Researcher: The target is an interleukin-27 subunit beta-like protein from placental mammals: PPAAPALPRVRCRAPRYPVAVDCSWTLPSALSTTRPVAFIATYRLGMAAHEESRPCLQPTPEATSCSIEDIRMFSLAPYVLNVTAVHPWGASSSFLPFKAENI

The starting minibinder is: MKVKIIGYSMMPVKYKDGKIRYVLVLVLKTADGKLYAVTPDGRIIENVDEKELDKSTYRKFAKMDVELSKKNLLKIIRAFVRSVRRIQ

The two are predicted to dock like this:
């Protein structure tokens, strides 16, 4: 079996605040031609997950970017974006907390 | 038995307290074409009707035809649940 899947490196920016937060990710892959079968990109408000996770809008299924278009202004809690890279043998996840007004 | 993960979507789910919550589910399809949904708390809902999936939130997997062993499917389900369920 192949080695454990590499973790996605995630960035989020909000140049169009408060309209949207735009996020993107990369997989560090120096020698591999193996691609994940899917990315699961989700977000929620708050580290304690009191709200349900929602999908972060990817423009295509293959995309390594997504947008959050329902930003709540003036929240006390950070948003948390999660990106999970899915392979046939397993999955890896990265979490990125952020305040939309600070990025 | 081989099961495919075809995508994820929001859908309404009735919980034991009688309340319907709108939650993100992982959508599975069996070889006979039946749909199942994995909820954020790890339950599997049987006999899902495609109309119950919220089309505006639906995201399909880029490679839907990848068959998974049961062991590897469970690993992916666990990762999904951990990623979306972060509640105490």
């Amino acid at each position: 079996p192949p080695a454990a899947p590499a973790l996605p490196r995630v960035r989020c920016r909000a140049p169009r605040y408060p309209v949207a937060v735009d996020c993107s990710w990369t997989l560090p892959s120096a020698l591999s031609t193996t691609r994940p079968v899917a990315f699961i990109a989700t977000y929620r408000l708050g580290m304690a997950a009191h709200e349900e996770s929602r999908p972060c809008l990817q423009p295509t299924p293959e995309a390594t970017s997504c947008s959050i278009e329902d930003i709540r202004m003036f929240s006390l809690a950070p948003y948390v974006l999660n990106v999970t890279a899915v392979h046939p043998w397993g999955a890896s996840s990265s979490f990125l907390p952020f305040k939309a007004e600070n990025i | 038995m081989k099961v495919k993960i075809i995508g994820y979507s929001m859908m309404p789910v009735k919980y034991k307290d009688g309340k319907i919550r709108y939650v993100l589910v992982l959508v599975l399809k069996t070889a006979d074409g039946k749909l199942y949904a994995v909820t954020p708390d790890g339950r599997i809902i049987e006999n899902v009707d495609e109309k119950e999936l919220d089309k505006s939130t639906y995201r399909k997997f880029a490679k839907m035809d990848v068959e998974l062993s049961k062991k590897n499917l469970l690993k992916i389900i666990r990762a999904f649940v951990r990623s979306v369920r972060r509640i105490q």

Where do they meet?

Modeller: Along the target's strands around I40, T42 and V86, and its loops at A48 to E62 and P88 to W89. The binder uses strands, loops and a helix. Every structure and verdict on binding here is computed, and none is measured.

Researcher: The first round pairs V23N with S83I. Binder strand residue V23 rests against target E52, while helix residue S83 grazes target residues including N82, T84 and F95. Is the pair favourable or unfavourable?

Modeller: Strongly unfavourable in the prediction. No reliable complex emerges. Asparagine may suit the strand poorly, or isoleucine may crowd the target, but the edits can't be separated.

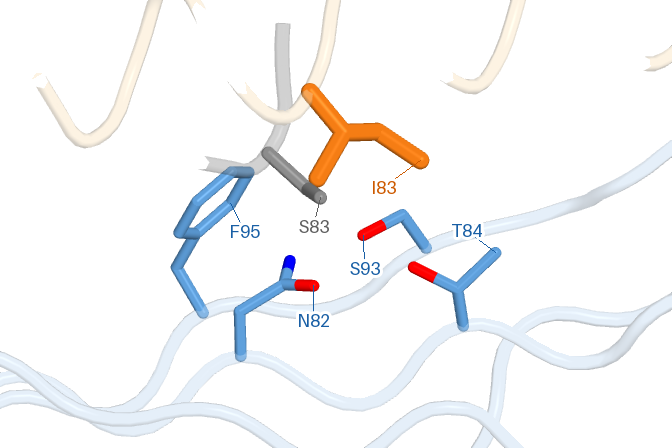
S83I near target N82, T84, S93 and F95, with the old side chain gray, the new one orange and target residues blue. Each close-up shows one of several predicted models, with close polar atoms joined by dashes; some don't hold up in repeat predictions, and the text doesn't count them.

Researcher: Binder S56 sits in a loop with no lasting target contact. Does S56K weaken or strengthen the grip?

Modeller: Neither; the predicted grip is essentially unchanged. The lysine only brushes target L57, probably staying in solvent. Binder M64 gains target V37 while binder V66 loses target P88. The starting design remains the incumbent.

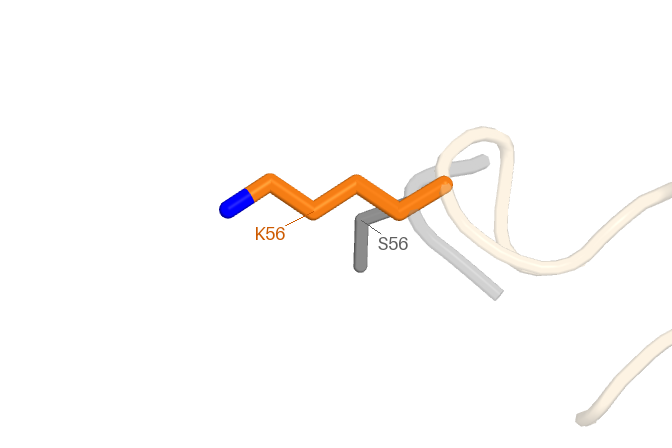
S56K, with no target residue near enough to draw.

Researcher: Binder M10, on the first strand, lies against target P55, and I76, on the helix, against target V86 and G90. Is M10Y with I76L a downgrade?

Modeller: Yes, a large predicted downgrade, with no trustworthy pose. Both positions stay largely hydrophobic, so shape may matter at one or both.

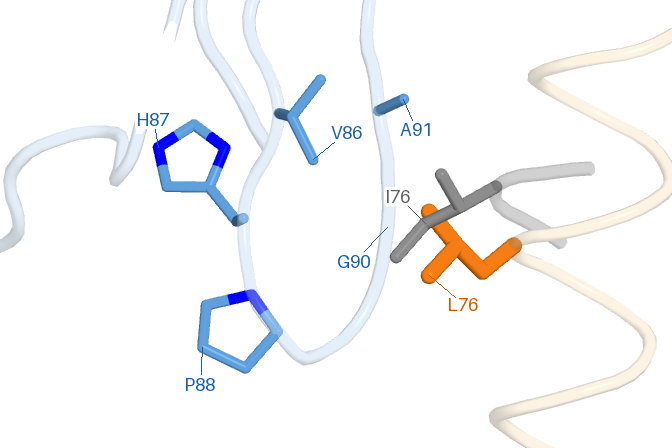
I76L beside target V86, H87, P88, G90 and A91.

Researcher: Binder L26, on the second strand, just reaches target I40, and the terminal Q88 has no steady partner. Does binding get worse or better with L26Y and Q88H?

Modeller: Much worse, the prediction suggests, and the binder's placement becomes uncertain. Those sparse contacts don't explain it, though a tyrosine might disturb the binder's own packing.

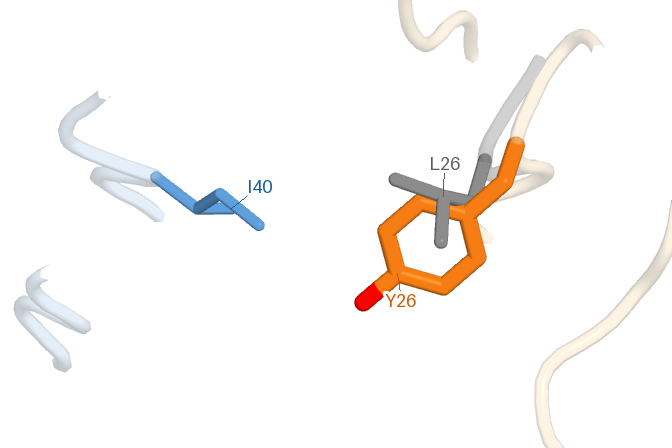
L26Y overlaid on the incumbent's pose, near target I40.

Researcher: Take T57M with R86D, both in binder loops. T57 meets target P55, and R86 skims target A49. Favourable or unfavourable?

Modeller: Unfavourable, as modelled. Methionine keeps target P55, and aspartate grazes target R44 and F95. Binder V23, V66 and V84 lose target E52, P88 and S53 respectively. A negative charge may be unwelcome near target E51 and E52, though T57M could contribute.

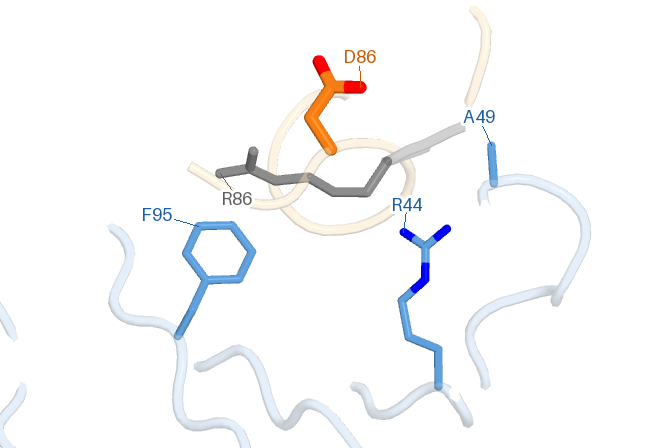
R86D with target R44, A49 and F95.

Researcher: Binder N72, on the helix, leans against target W89. What does N72Y do to the grip?

Modeller: It is predicted to weaken it sharply, leaving no dependable pose. An aromatic ring can pair well with tryptophan, but this spot may lack the room.

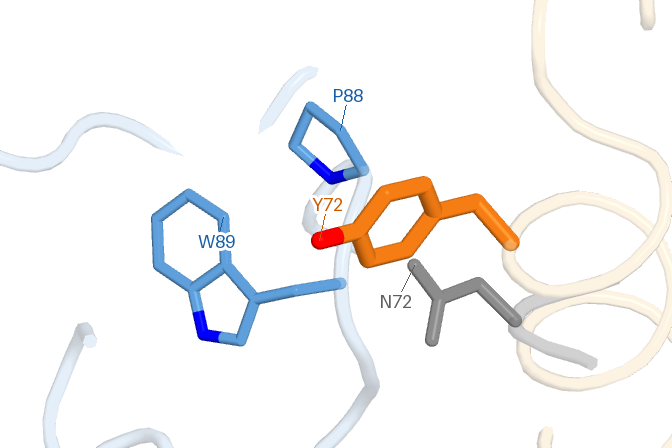
N72Y beside target P88 and W89.

Researcher: Next come L24F and I76M. Binder strand residue L24 touches target P55, and I76 covers target V86 and G90. Is that a downgrade?

Modeller: Yes, a steep one in the prediction, with no convincing complex. Phenylalanine may be too bulky. Both replacements of I76 so far also give up its branching near the backbone, but neither comes alone.

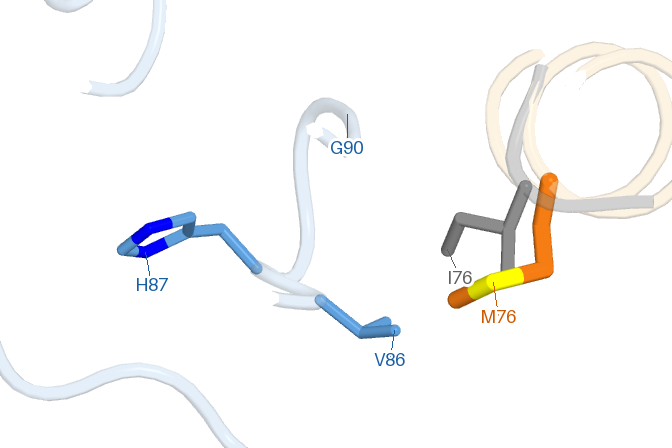
I76M overlaid on the incumbent's pose, near target V86, H87 and G90.

Researcher: And L26R with N72M? Binder L26 is at the fringe of target I40, and N72 adjoins target W89. Worse or better?

Modeller: Far worse, by the prediction, and the binder finds no clear position. Arginine brings charge to a hydrophobic strand position, while methionine removes a compact polar amide. Either could be responsible.

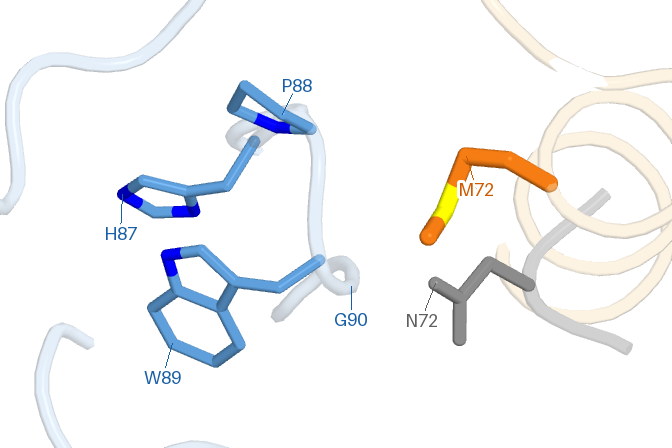
N72M with target H87, P88, W89 and G90.

Researcher: Is N72E alone favourable or unfavourable, at that same binder contact with target W89?

Modeller: Very unfavourable, as computed, again without a credible pose. Tyrosine, methionine and glutamate differ chemically, but all are longer than asparagine and lack its amide. I infer that its size or hydrogen bonding matters.

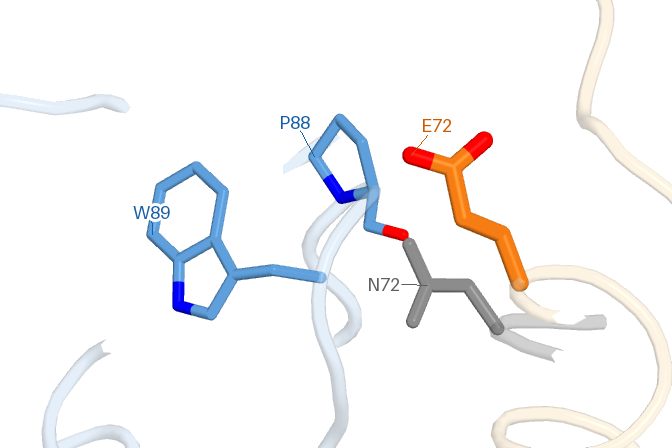
N72E beside target P88 and W89.

Researcher: Binder loop residues A62 and R86 lightly touch target E62 and A49 respectively. Do A62P and R86Y weaken or strengthen the grip?

Modeller: They weaken the predicted grip. Yet proline settles against target P61 and E62, binder F61 gains target V86, and binder M64 gains target V37. Tyrosine only skims target A48 and A49. Added contacts evidently aren't enough; the lost positive charge or the stiffer loop may cost more.

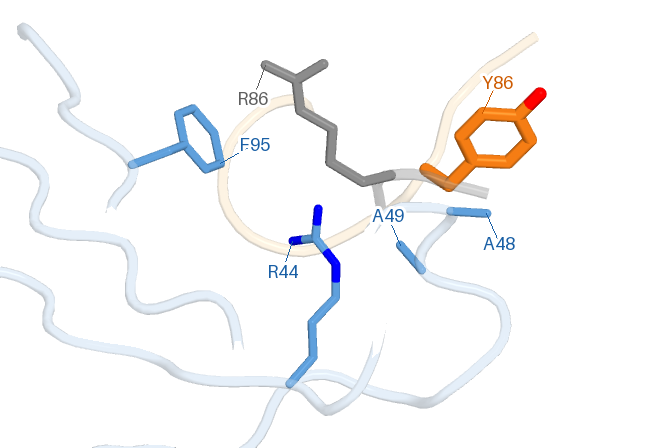
R86Y with target R44, A48, A49 and F95.

Researcher: Binder strand residue Y22 grazes target E52, and loop residue L68 rests on target P88. Is Y22V with L68V a downgrade?

Modeller: No, the prediction is essentially a lateral move. Each valine keeps its predecessor's contact, and binder M64 picks up target V37. Smaller side chains seem sufficient here, but the starting design stays the incumbent.

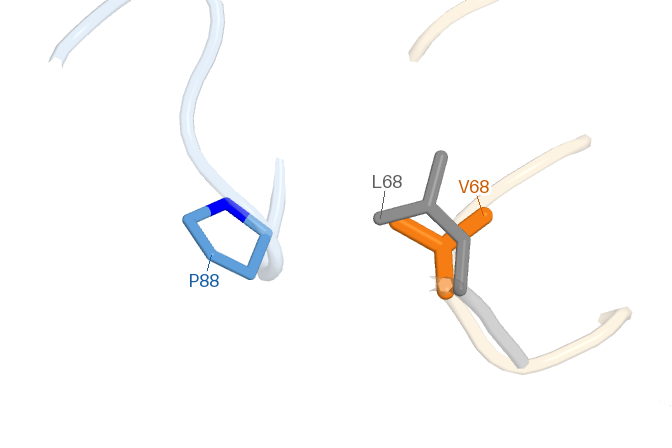
L68V beside target P88.

Researcher: What about L24V alone, where the binder's leucine lies against target P55? Worse or better?

Modeller: Better, the prediction says. The valine now meets target S53, while binder F61 gains target V86, S83 gains target N82, and V84 gains target T42. Valine suits strands, and its smaller size may let the surfaces settle closer, which would also fit the result with phenylalanine. L24V is carried forward in the new incumbent.

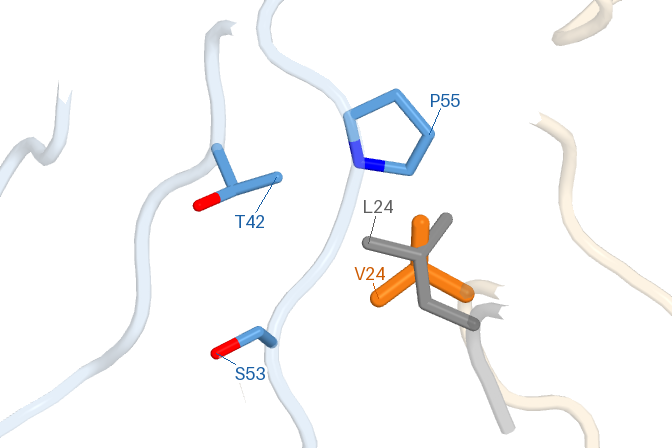
L24V with target T42, S53 and P55.

Researcher: In this incumbent, binder M10 touches target R54 and P55, and loop residue K63 brushes target V37. Are M10I and K63R favourable or unfavourable?

Modeller: Heavily unfavourable in the prediction, with no settled pose. Methionine's flexible chain may fit here in a way that isoleucine and tyrosine cannot, although each comes with a second edit.

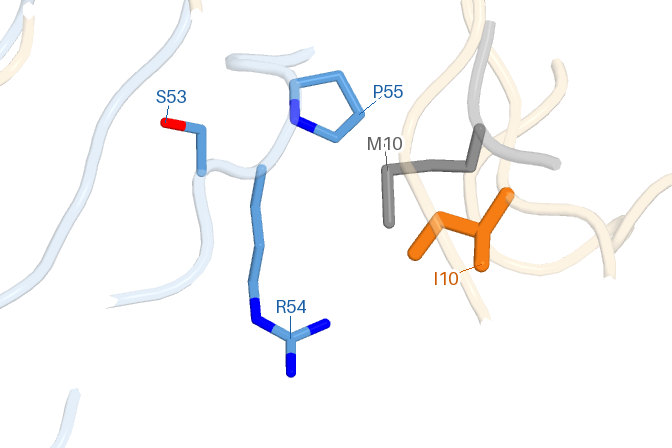
M10I near target S53, R54 and P55.

Researcher: Binder V66 sits in a loop against target P88. How does V66I affect the grip?

Modeller: The modelled grip weakens. Isoleucine keeps target P88 and adds V37, but binder R86 loses a hydrogen bond to the backbone of target H50. The extra bulk may shift the binder enough to disturb the far side of the interface.

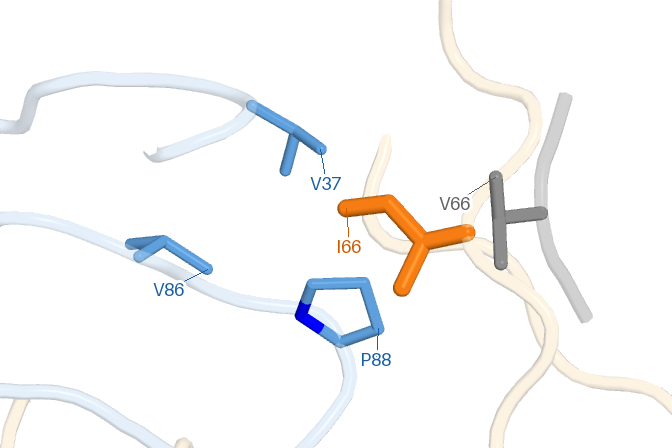
V66I with target V37, V86 and P88.

Researcher: Binder helix residue V84 nestles against target T42 and S53. Is V84I a downgrade?

Modeller: Yes, a predicted downgrade. Isoleucine keeps target S53, leaves T42, and meets H50, hydrogen bonding to it through the backbone. Binder Y15, R21 and V23 gain target E51, but binder V23 and R86 lose target E52, and R86 loses its bond to target H50. The larger residue seems to rearrange the fit of that target loop.

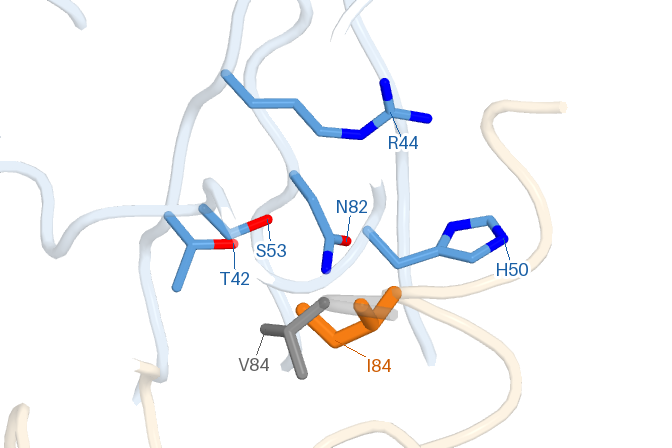
V84I among target T42, R44, H50, S53 and N82.

Researcher: Now I6Y and K60R, both on binder strands. I6 has no consistent target contact, and K60 just reaches target P61. Worse or better?

Modeller: Better, according to the prediction. Tyrosine still has no steady partner, and arginine only grazes target P61. Binder R59 trades target L57 for P61, while binder V23 loses target E52 and binder F61 loses target V86. These contacts don't explain the gain, and neither edit can be credited alone. Both join L24V in the incumbent.

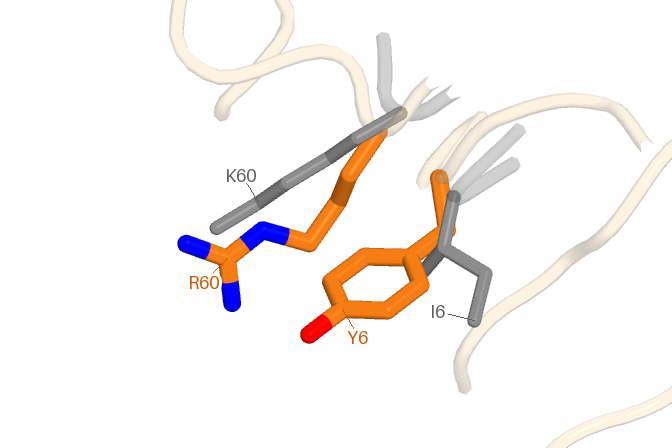
K60R and I6Y, with no target residue near enough to draw.

Researcher: Binder loop residue E67 makes no lasting contact with the target. Is E67P favourable or unfavourable?

Modeller: It is predicted to be severely unfavourable, and the pose becomes unreliable. Proline restricts the backbone, so it may distort the loop that holds binder V66 and L68 against target P88.

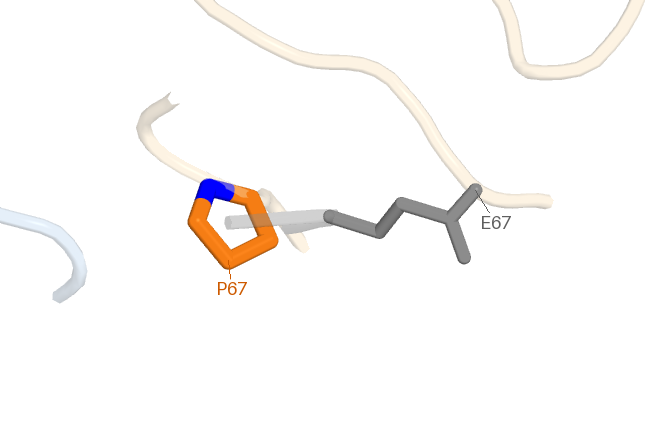
E67P overlaid on the incumbent's pose, with no target residue near enough to draw.

Researcher: Binder I87, near the chain's end, touches target A49 and shares a backbone hydrogen bond with it. Does I87W weaken or strengthen the grip?

Modeller: It weakens the computed grip. Tryptophan lies against target R44 instead, giving up both links to A49, and binder R86 loses target E51. The large ring probably pulls the tail away from that target loop.

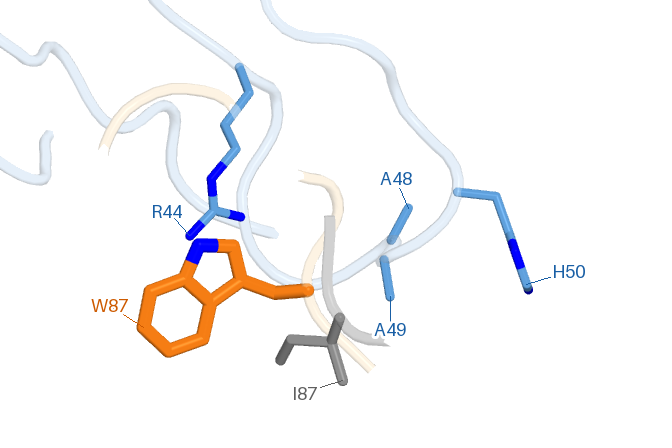
I87W with target R44, A48, A49 and H50.

Researcher: Which design comes out best overall?

Modeller: The one carrying I6Y, L24V and K60R. It has a confidently modelled interface and is predicted to bind far better than the start: MKVKIYGYSMMPVKYKDGKIRYVVVLVLKTADGKLYAVTPDGRIIENVDEKELDKSTYRRFAKMDVELSKKNLLKIIRAFVRSVRRIQ

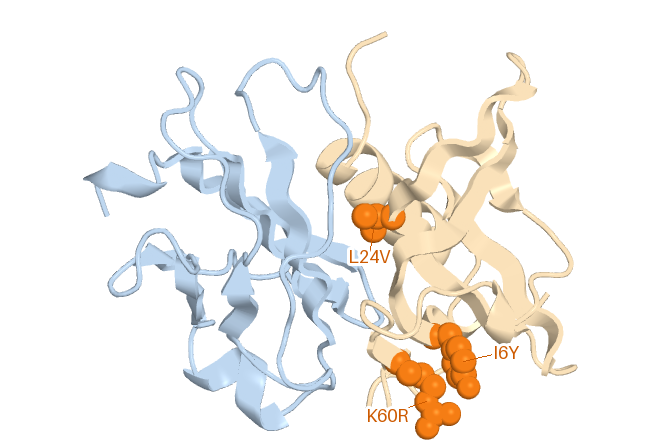
The final complex, with the target pale blue, the binder pale orange and side chains that differ from the start as orange spheres.

Researcher: What does this target want from a binder?

Modeller: The predictions favour closely fitted hydrophobic side chains, with polar links at the edges. In the middle, binder Y8 and F80 cover target I40, binder F61 meets target A38 and F39, and Y8 hydrogen bonds to target A41 and Q58. Target P55 takes binder M10, T57 and a small branched residue at 24.

Around target P88, they favour binder M64, valine at 66, leucine or valine at 68, and a loop without proline at 67. Asparagine is preferred at binder 72, where it touches target W89 and hydrogen bonds to the backbone of target P88. Binder I76 covers target V86 and G90.

At the other end, binder V84 fits target T42 and S53, binder R86 bonds to the backbone of target H50 and forms a salt bridge with target E52, and binder I87 holds target A49. The predictions argue against enlarging binder positions 66, 72, 84 or 87, even when that adds contacts. The case for keeping M10, I76 and R86 is less direct, since their replacements all come paired with other edits.